# A minibinder meets a four-helix bundle

Our starting design is a helical minibinder of 75 residues, and the model cannot say with confidence how it sits on its target, a four-helix bundle protein from Verrucomicrobiota. The target sequence may be just one domain of that protein.

Starting design: MSDEEIIKQVVKGFSFLLYYAKEEAPELLEAVKKKMRESMKKEVKGLSDEEIEEIGDKLLEKELKKIEKEKKENE

Target: MPFSHEKLIVYQKSIHFVGWTKELLDSLPSGSYNIRNQFERASMSIPLNIAEGNGKFSDKDRCRFFQVAHGSALECAACLDVLVAQKYKEADQVKSGKDLLTEIVNLIYGLLKRFDSFLVSEEQNSYGYEEGDYEED

Co-folded model of the target and the binder:
């Protein structure tokens, strides 16, 4: 019951985010097509991977797809930062999208913690290696 | 697990997304359907692509009607 409710909320918010991005992307000049294409792909990846994970029988498979959705949401936040840094948008034009992405990331993280947080990394990874990560051992 | 059961589970996973897309982002409907079909074809090995799509479309129609009916009854 609580799990199902949270999945519904993250679906609604991820779809709302993609709808929000349409207006933002349509206003970009033609010289921005690389960042536009990257952002479009990343934004669509969020809801599609949540839906694909929801369609799996095993929790391990669900977590794998939810991890992709989580990474895609972070990529979208980075794309919005790039749009501002490159002067295509002002910070206030992307703020509502970044706020929505924060909610989406938190909801996906909550879903992942319920299944197998060992396979999940929030940013730097809560279960990362100790100091000296990425040794060549 | 049978090929048909796999298709049914994938359809159930995408059905709410398609329902909400109609309300907020109808331009996404074809992309979501395409992804649903790709997911089914990746998991199902005993049926042709055409058979997978036909079964999936029928099951999706049933799921969307069920969601629509429940929403109307709860209004």
């Amino acid at each position: 019951m609580p799990f199902s409710h949270e999945k519904l909320i993250v679906y609604q918010k991820s779809i709302h985010f993609v709808g929000w991005t349409k207006e933002l992307l349509d206003s970009l000049p033609s010289g921005s097509y690389n960042i536009r294409n990257q952002f479009e792909r990343a934004s669509m990846s969020i809801p599609l991977n949540i839906a694909e994970g929801n369609g799996k029988f095993s929790d391990k498979d669900r977590c794998r797809f939810f991890q992709v959705a989580h990474g895609s949401a972070l990529e979208c936040a980075a794309c919005l930062d790039v749009l501002v840094a490159q002067k295509y948008k002002e910070a206030d034009q992307v703020k509502s999208g970044k706020d929505l992405l924060t909610e989406i990331v938190n909801l996906i993280y909550g879903l992942l913690k319920r299944f197998d947080s060992f396979l999940v990394s929030e940013e730097q990874n809560s279960y990362g290696y100790e100091e000296g990560d990425y040794e060549e051992d | 697990m049978s090929d048909e059961e796999i298709i049914k589970q994938v359809v159930k996973g995408f059905s709410f997304l398609l329902y909400y897309a109609k309300e907020e982002a109808p331009e996404l409907l074809e992309a979501v359907k395409k992804k649903m079909r790709e997911s089914m074809k990746k998991e199902v090995k005993g049926l042709s692509d055409e058979e997978i799509e036909e079964i999936g479309d029928k099951l999706l129609e049933k799921e969307l009607k069920k969601i629509e009916k429940e929403k109307k009854e709860n209004e």

Every structure and every effect on binding here is computed, and none is measured. Each round makes one or two replacements in the parent sequence, meaning the best design so far, and compares the variant with it. Replacements are always in the binder.

## The binder's first two helices and the loop between them

Round 1. If we adopt Tyr20Gln, in the first helix, is it worth keeping for binding purposes?

Prediction: No, binding declines with it. An aromatic ring gives way to a smaller, polar amide, but neither design has a reliable placement, so contacts cannot explain the decline. We keep the starting design.

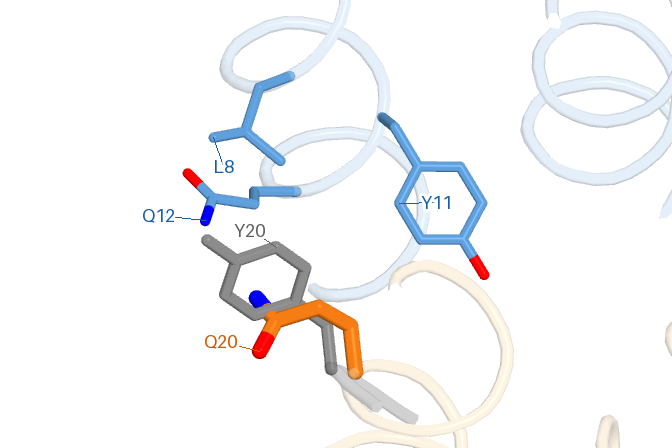
Tyr20Gln, with the old side chain in gray, the new one in orange, and target residues Leu8, Tyr11 and Gln12 in blue. Dashes in these pictures mark polar contacts in a single prediction; the text counts only contacts that most of the models share.

Round 2. Would Gln9Glu in the first helix, with Leu28Met in the second, leave the design binding any differently from the parent sequence?

Prediction: No, essentially no differently. One replacement adds a negative charge, and the other makes a hydrophobic side chain more flexible. The binder's position remains uncertain, and neither is carried forward.

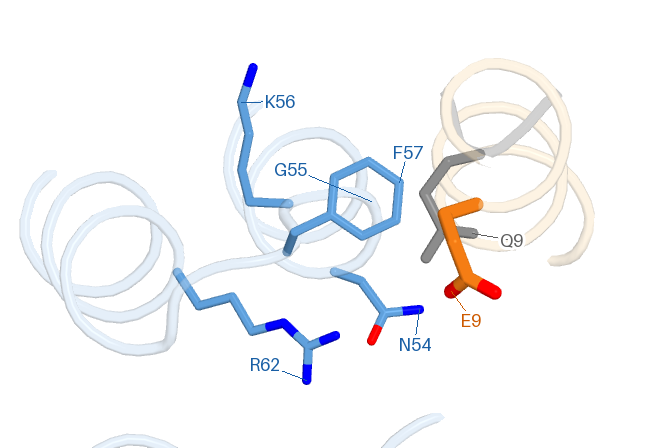
Gln9Glu, shown with target residues Asn54 to Phe57 and Arg62.

Round 3. Say we put Leu17Met into the first helix and Ser39Gly into the second. Gain, loss, or no real change in binding?

Prediction: Loss. Glycine tends to loosen a helix, and methionine is floppier than leucine, so either could contribute. With no dependable contacts to inspect, the cause stays open. Both are dropped.

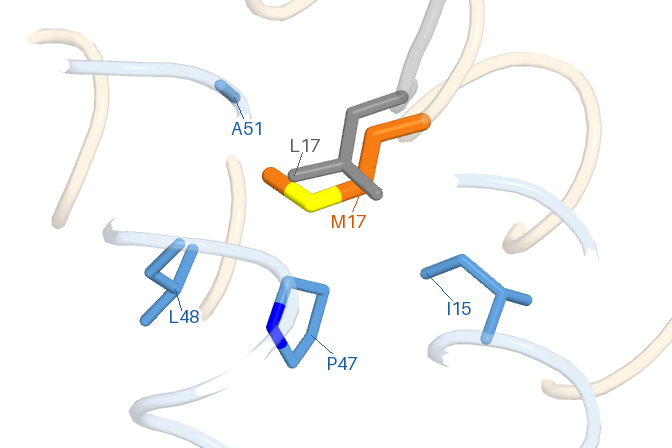
Leu17Met, shown with target residues Ile15, Pro47, Leu48 and Ala51.

Round 4. Tell me, does Ala25Gln, in the loop joining these helices, affect how the binder binds?

Prediction: It seems to, as computed binding improves. The binder now takes up a well-defined position, with Gln25 resting against the target's Ile15 and Gly19. Glycine leaves room on a helix surface, and glutamine may reach into it where alanine cannot. This variant becomes the parent sequence.

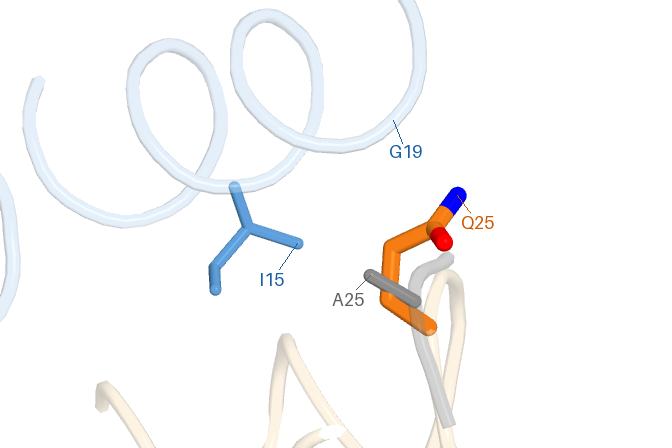
Ala25Gln, shown with target residues Ile15 and Gly19.

## The face of the first helix and its neighbors

Round 5. Does the pair Phe16Leu and Tyr20Gln, both in the first helix, compromise binding relative to the parent sequence?

Prediction: No, it's an improvement, and we keep both. Phe16 touches the target's Leu8 and Tyr11; Leu16 retains these and adds Phe3 and Lys7. Tyr20 lies against the target's Tyr11 and Gln12, whereas Gln20 meets Leu8 and Gln12.

Recall that Tyr20Gln alone fares worse in the starting design. Leucine may fit this largely hydrophobic patch better, but it is not tested alone and Gln25 is now present too, so we cannot divide the credit.

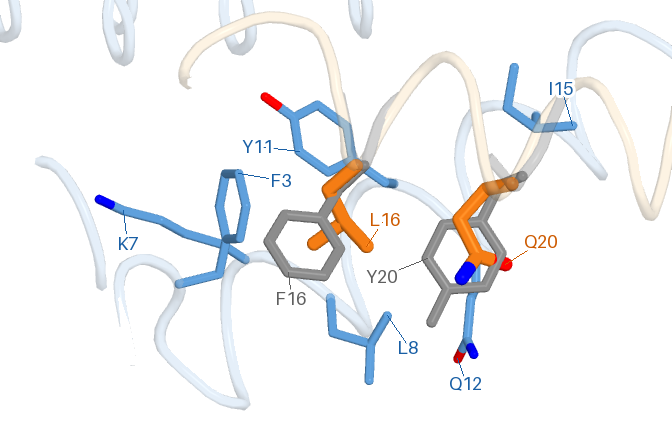
Phe16Leu and Tyr20Gln, shown with target residues including Phe3, Lys7, Leu8, Tyr11 and Gln12.

Round 6. Claim: Phe14Met, in the first helix, makes a better binder than the parent sequence. Agree or disagree?

Prediction: Disagree; it is expected to bind far worse. Phe14 covers the target's Ala51 and Glu52, and with methionine the model loses confidence in the complex. A broad, rigid ring probably fills the space over that small alanine better than a slender chain does. Phe14 stays.

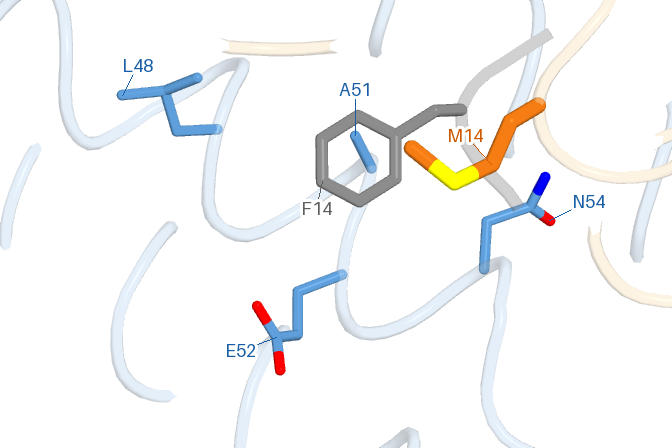
Phe14Met, shown with target residues Leu48, Ala51, Glu52 and Asn54.

Round 7. If we adopt Leu16Val in the first helix and Leu28Asn in the second, are they worth keeping?

Prediction: No, binding declines steeply, and the placement becomes uncertain. In the parent sequence, Leu16 meets the target's Phe3, Lys7, Leu8 and Tyr11, while Leu28 meets its Val18 and Met44. Shortening one leucine and making the other polar could each cost hydrophobic contact, though this round cannot separate them.

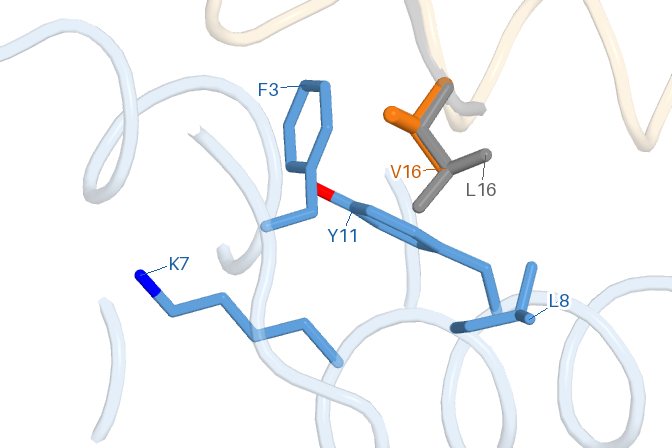
Leu16Val, overlaid on the earlier design's pose, with target residues Phe3, Lys7, Leu8 and Tyr11.

Round 8. Would Gly13Asp in the first helix, with Gln25Glu in the loop, make the design bind any differently?

Prediction: Yes, far more weakly, with no clear docking position. The backbone of Gly13 hydrogen-bonds to the target's Tyr11, an approach that may leave no room for aspartate. Glu25 would bring a charge to the nonpolar surface at the target's Ile15 and Gly19. Either could be responsible, and we keep neither.

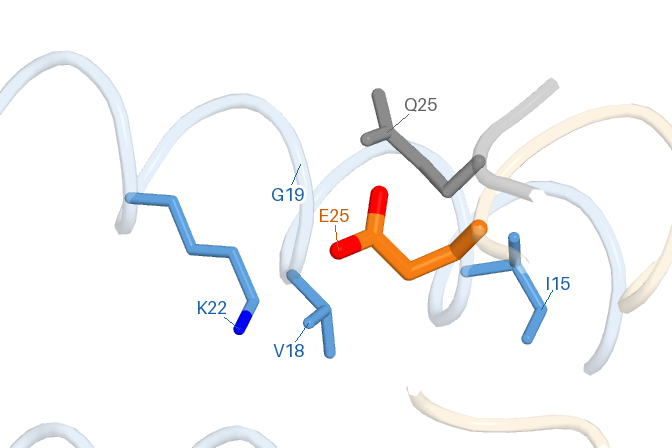
Gln25Glu, shown with target residues Ile15, Val18, Gly19 and Lys22.

## The target's stretch from Pro47 to Phe57

Round 9. Say we build Ser39Arg into the second helix. Gain, loss, or no real change?

Prediction: A large loss. Ser39 hydrogen-bonds to the target's Glu52, so you might expect arginine to form a salt bridge there. Instead the binder can no longer be placed reliably. Perhaps a gap that suits a small hydroxyl cannot hold so long a side chain. Serine stays.

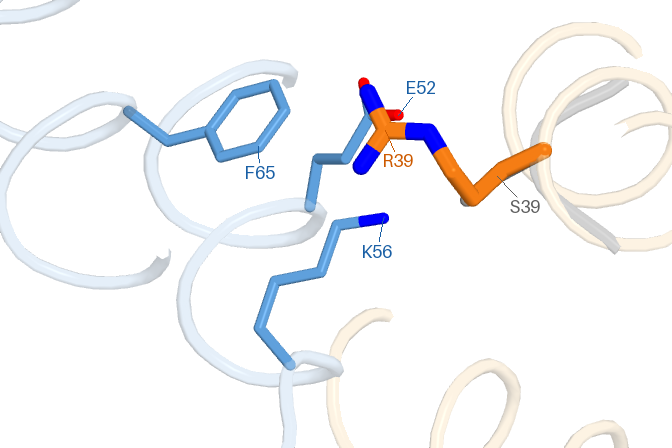
Ser39Arg, overlaid on the earlier design's pose, with target residues Glu52, Lys56 and Phe65.

Round 10. Tell me, does Phe14His, in the first helix, affect binding?

Prediction: It seems to, as modelled binding weakens greatly and the arrangement becomes doubtful. Histidine still offers a ring to the target's Ala51 and Glu52, but a smaller, more polar one. Together with the methionine result, this suggests that position 14 needs both the shape and the hydrophobicity of phenylalanine, which we retain.

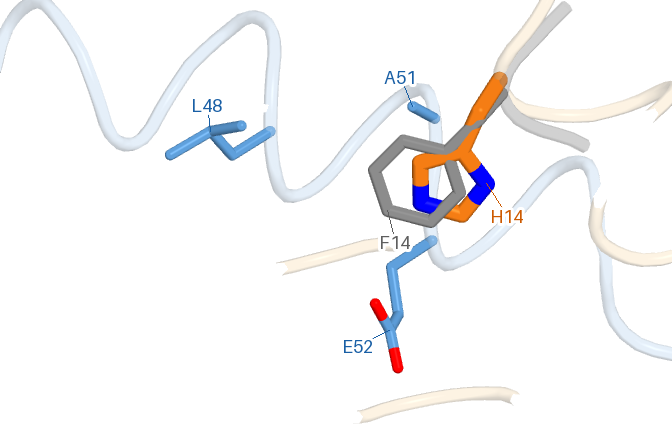
Phe14His, shown with target residues Leu48, Ala51 and Glu52.

Round 11. Does Gln9Ile, early in the first helix, compromise binding relative to the parent sequence?

Prediction: Yes, severely. Gln9 lies along Gly55 and Phe57, where a target helix runs into a loop, and the variant finds no convincing position. Isoleucine branches close to the backbone and may lack the reach to follow that surface. A nearby aromatic ring is no guarantee that added hydrophobicity helps. We keep glutamine.

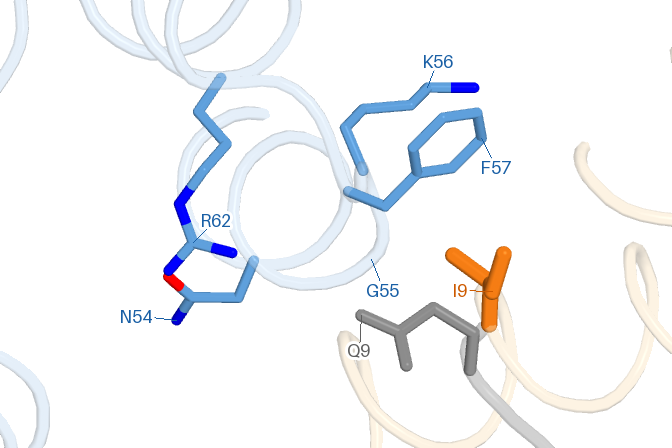
Gln9Ile, shown with target residues Asn54 to Phe57 and Arg62.

Round 12. Claim: Leu17Gly, in the first helix, improves on the parent sequence. Agree or disagree?

Prediction: Disagree; computed binding is far worse, and the docking is unresolved. Leu17 bridges two target helices, touching Tyr11 and Ile15 on one and Pro47, Leu48 and Ala51 on the other. Glycine presumably leaves that hydrophobic groove empty, and may also destabilize the binder's own helix. Leucine stays.

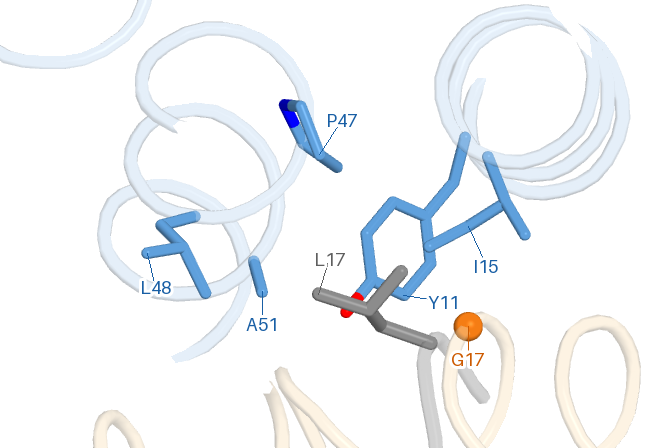
Leu17Gly, shown with target residues Tyr11, Ile15, Pro47, Leu48 and Ala51.

Round 13. If we adopt Gln9Asn and Gly13Ser, a turn apart in the first helix, are they worth keeping?

Prediction: No, binding declines sharply, leaving no trustworthy complex. Asparagine may be too short to reach the target's Gly55 and Phe57 as Gln9 does, and even serine may crowd the backbone hydrogen bond from position 13 to the target's Tyr11. Because they come together, we cannot blame either alone.

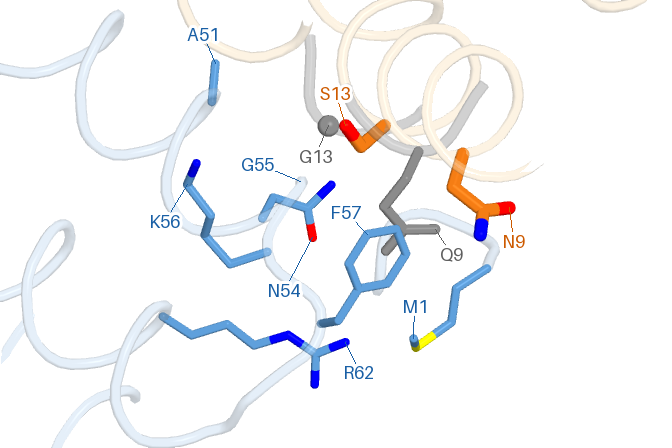
Gln9Asn and Gly13Ser, shown with target residues including Ala51, Asn54, Gly55 and Phe57.

## Around the target's Phe3 and Leu8

Round 14. Would Leu16Val on its own leave the design binding any differently from the parent sequence?

Prediction: Yes, far more weakly. Leu16's fit against the target's Phe3, Lys7, Leu8 and Tyr11 gives way to an uncertain placement. Valine is shorter than leucine or phenylalanine and less suited to a helix, which may explain this. So valine alone suffices for a loss like that in round 7, and the effect of Leu28Asn remains unknown. We keep Leu16.

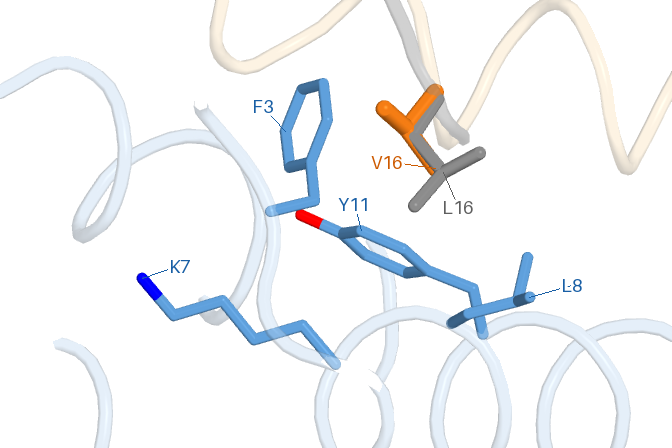
Leu16Val, overlaid on the earlier design's pose, with target residues Phe3, Lys7, Leu8 and Tyr11.

Round 15. Say we introduce Ile6Leu in the first helix and Ile67Tyr in the third. Gain, loss, or no real change?

Prediction: A large loss, with the binder's position again in doubt. Ile6 only grazes the target's Phe57, and Ile67 just brushes its Phe3. Such light contacts do not explain so large an effect. Both isoleucines stay.

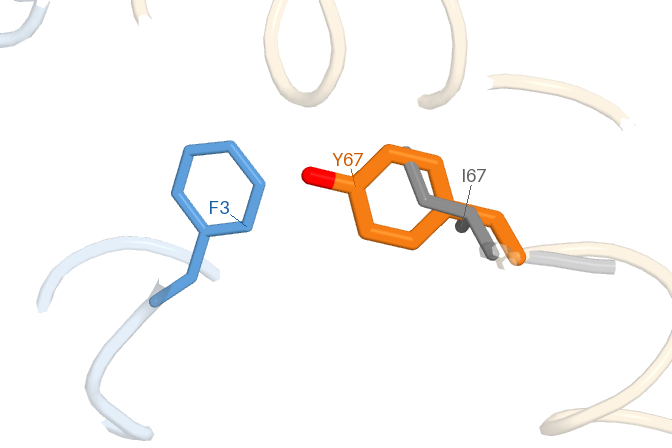
Ile67Tyr, overlaid on the earlier design's pose, with target residue Phe3.

Round 16. Tell me, does Lys71Met, in the third helix, affect how the binder binds?

Prediction: It seems to, as computed binding improves greatly. Lys71 hardly reaches the target's Leu8, whereas Met71 settles against both Leu8 and Phe3. The binder's Glu70 also gains contact with that phenylalanine. Methionine keeps much of lysine's length without its charge, which probably suits this hydrophobic patch. We keep it.

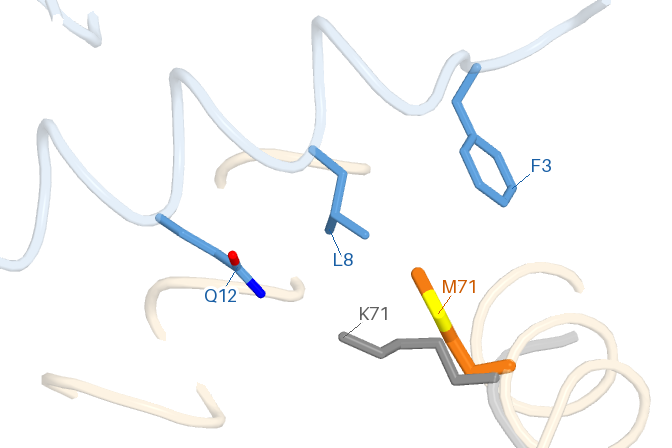
Lys71Met, shown with target residues Phe3, Leu8 and Gln12.

## The whole interface

The best design carries Phe16Leu, Tyr20Gln, Ala25Gln and Lys71Met. It is predicted to bind far better than the starting design, through a confidently modelled interface.

Final design: MSDEEIIKQVVKGFSLLLYQAKEEQPELLEAVKKKMRESMKKEVKGLSDEEIEEIGDKLLEKELKKIEKEMKENE

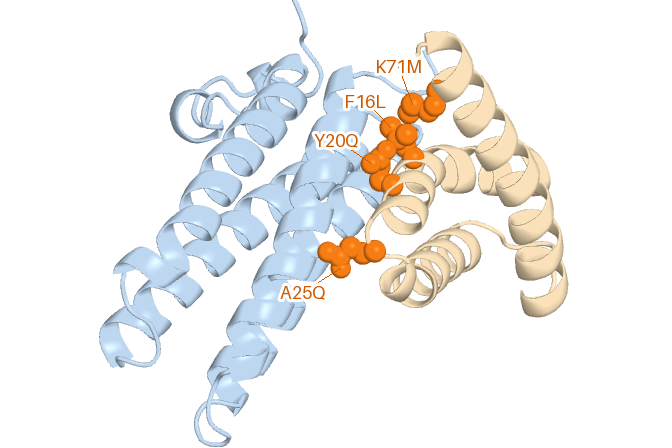
The final complex, with the target in pale blue, the binder in pale orange, and side chains that differ from the start as orange spheres.

So what does this target want from a binder? At the center, the predictions favor a helix that sets Leu17 between two target helices, Phe14 over the target's Ala51 and Glu52, and Leu16 against its Phe3, Leu8 and Tyr11. Gly13 appears to allow a close approach, and Leu28 covers the target's Val18 and Met44, though neither is tested alone.

Around that center, they favor a long, uncharged, hydrophobic side chain at binder position 71, and glutamine at positions 9 and 25, with Gln20 accepted alongside Leu16. They also favor small, polar Ser39 beside the target's Glu52. In the final model, the binder's Lys35 forms a salt bridge with that glutamate, and its Glu43 forms another with the target's Lys56.

The predictions argue against valine at binder position 16, glycine at 17, methionine or histidine at 14, isoleucine at 9 and arginine at 39. They favor preserving the close fit of the hydrophobic center and extending it with uncharged side chains long enough to reach the target at the edges.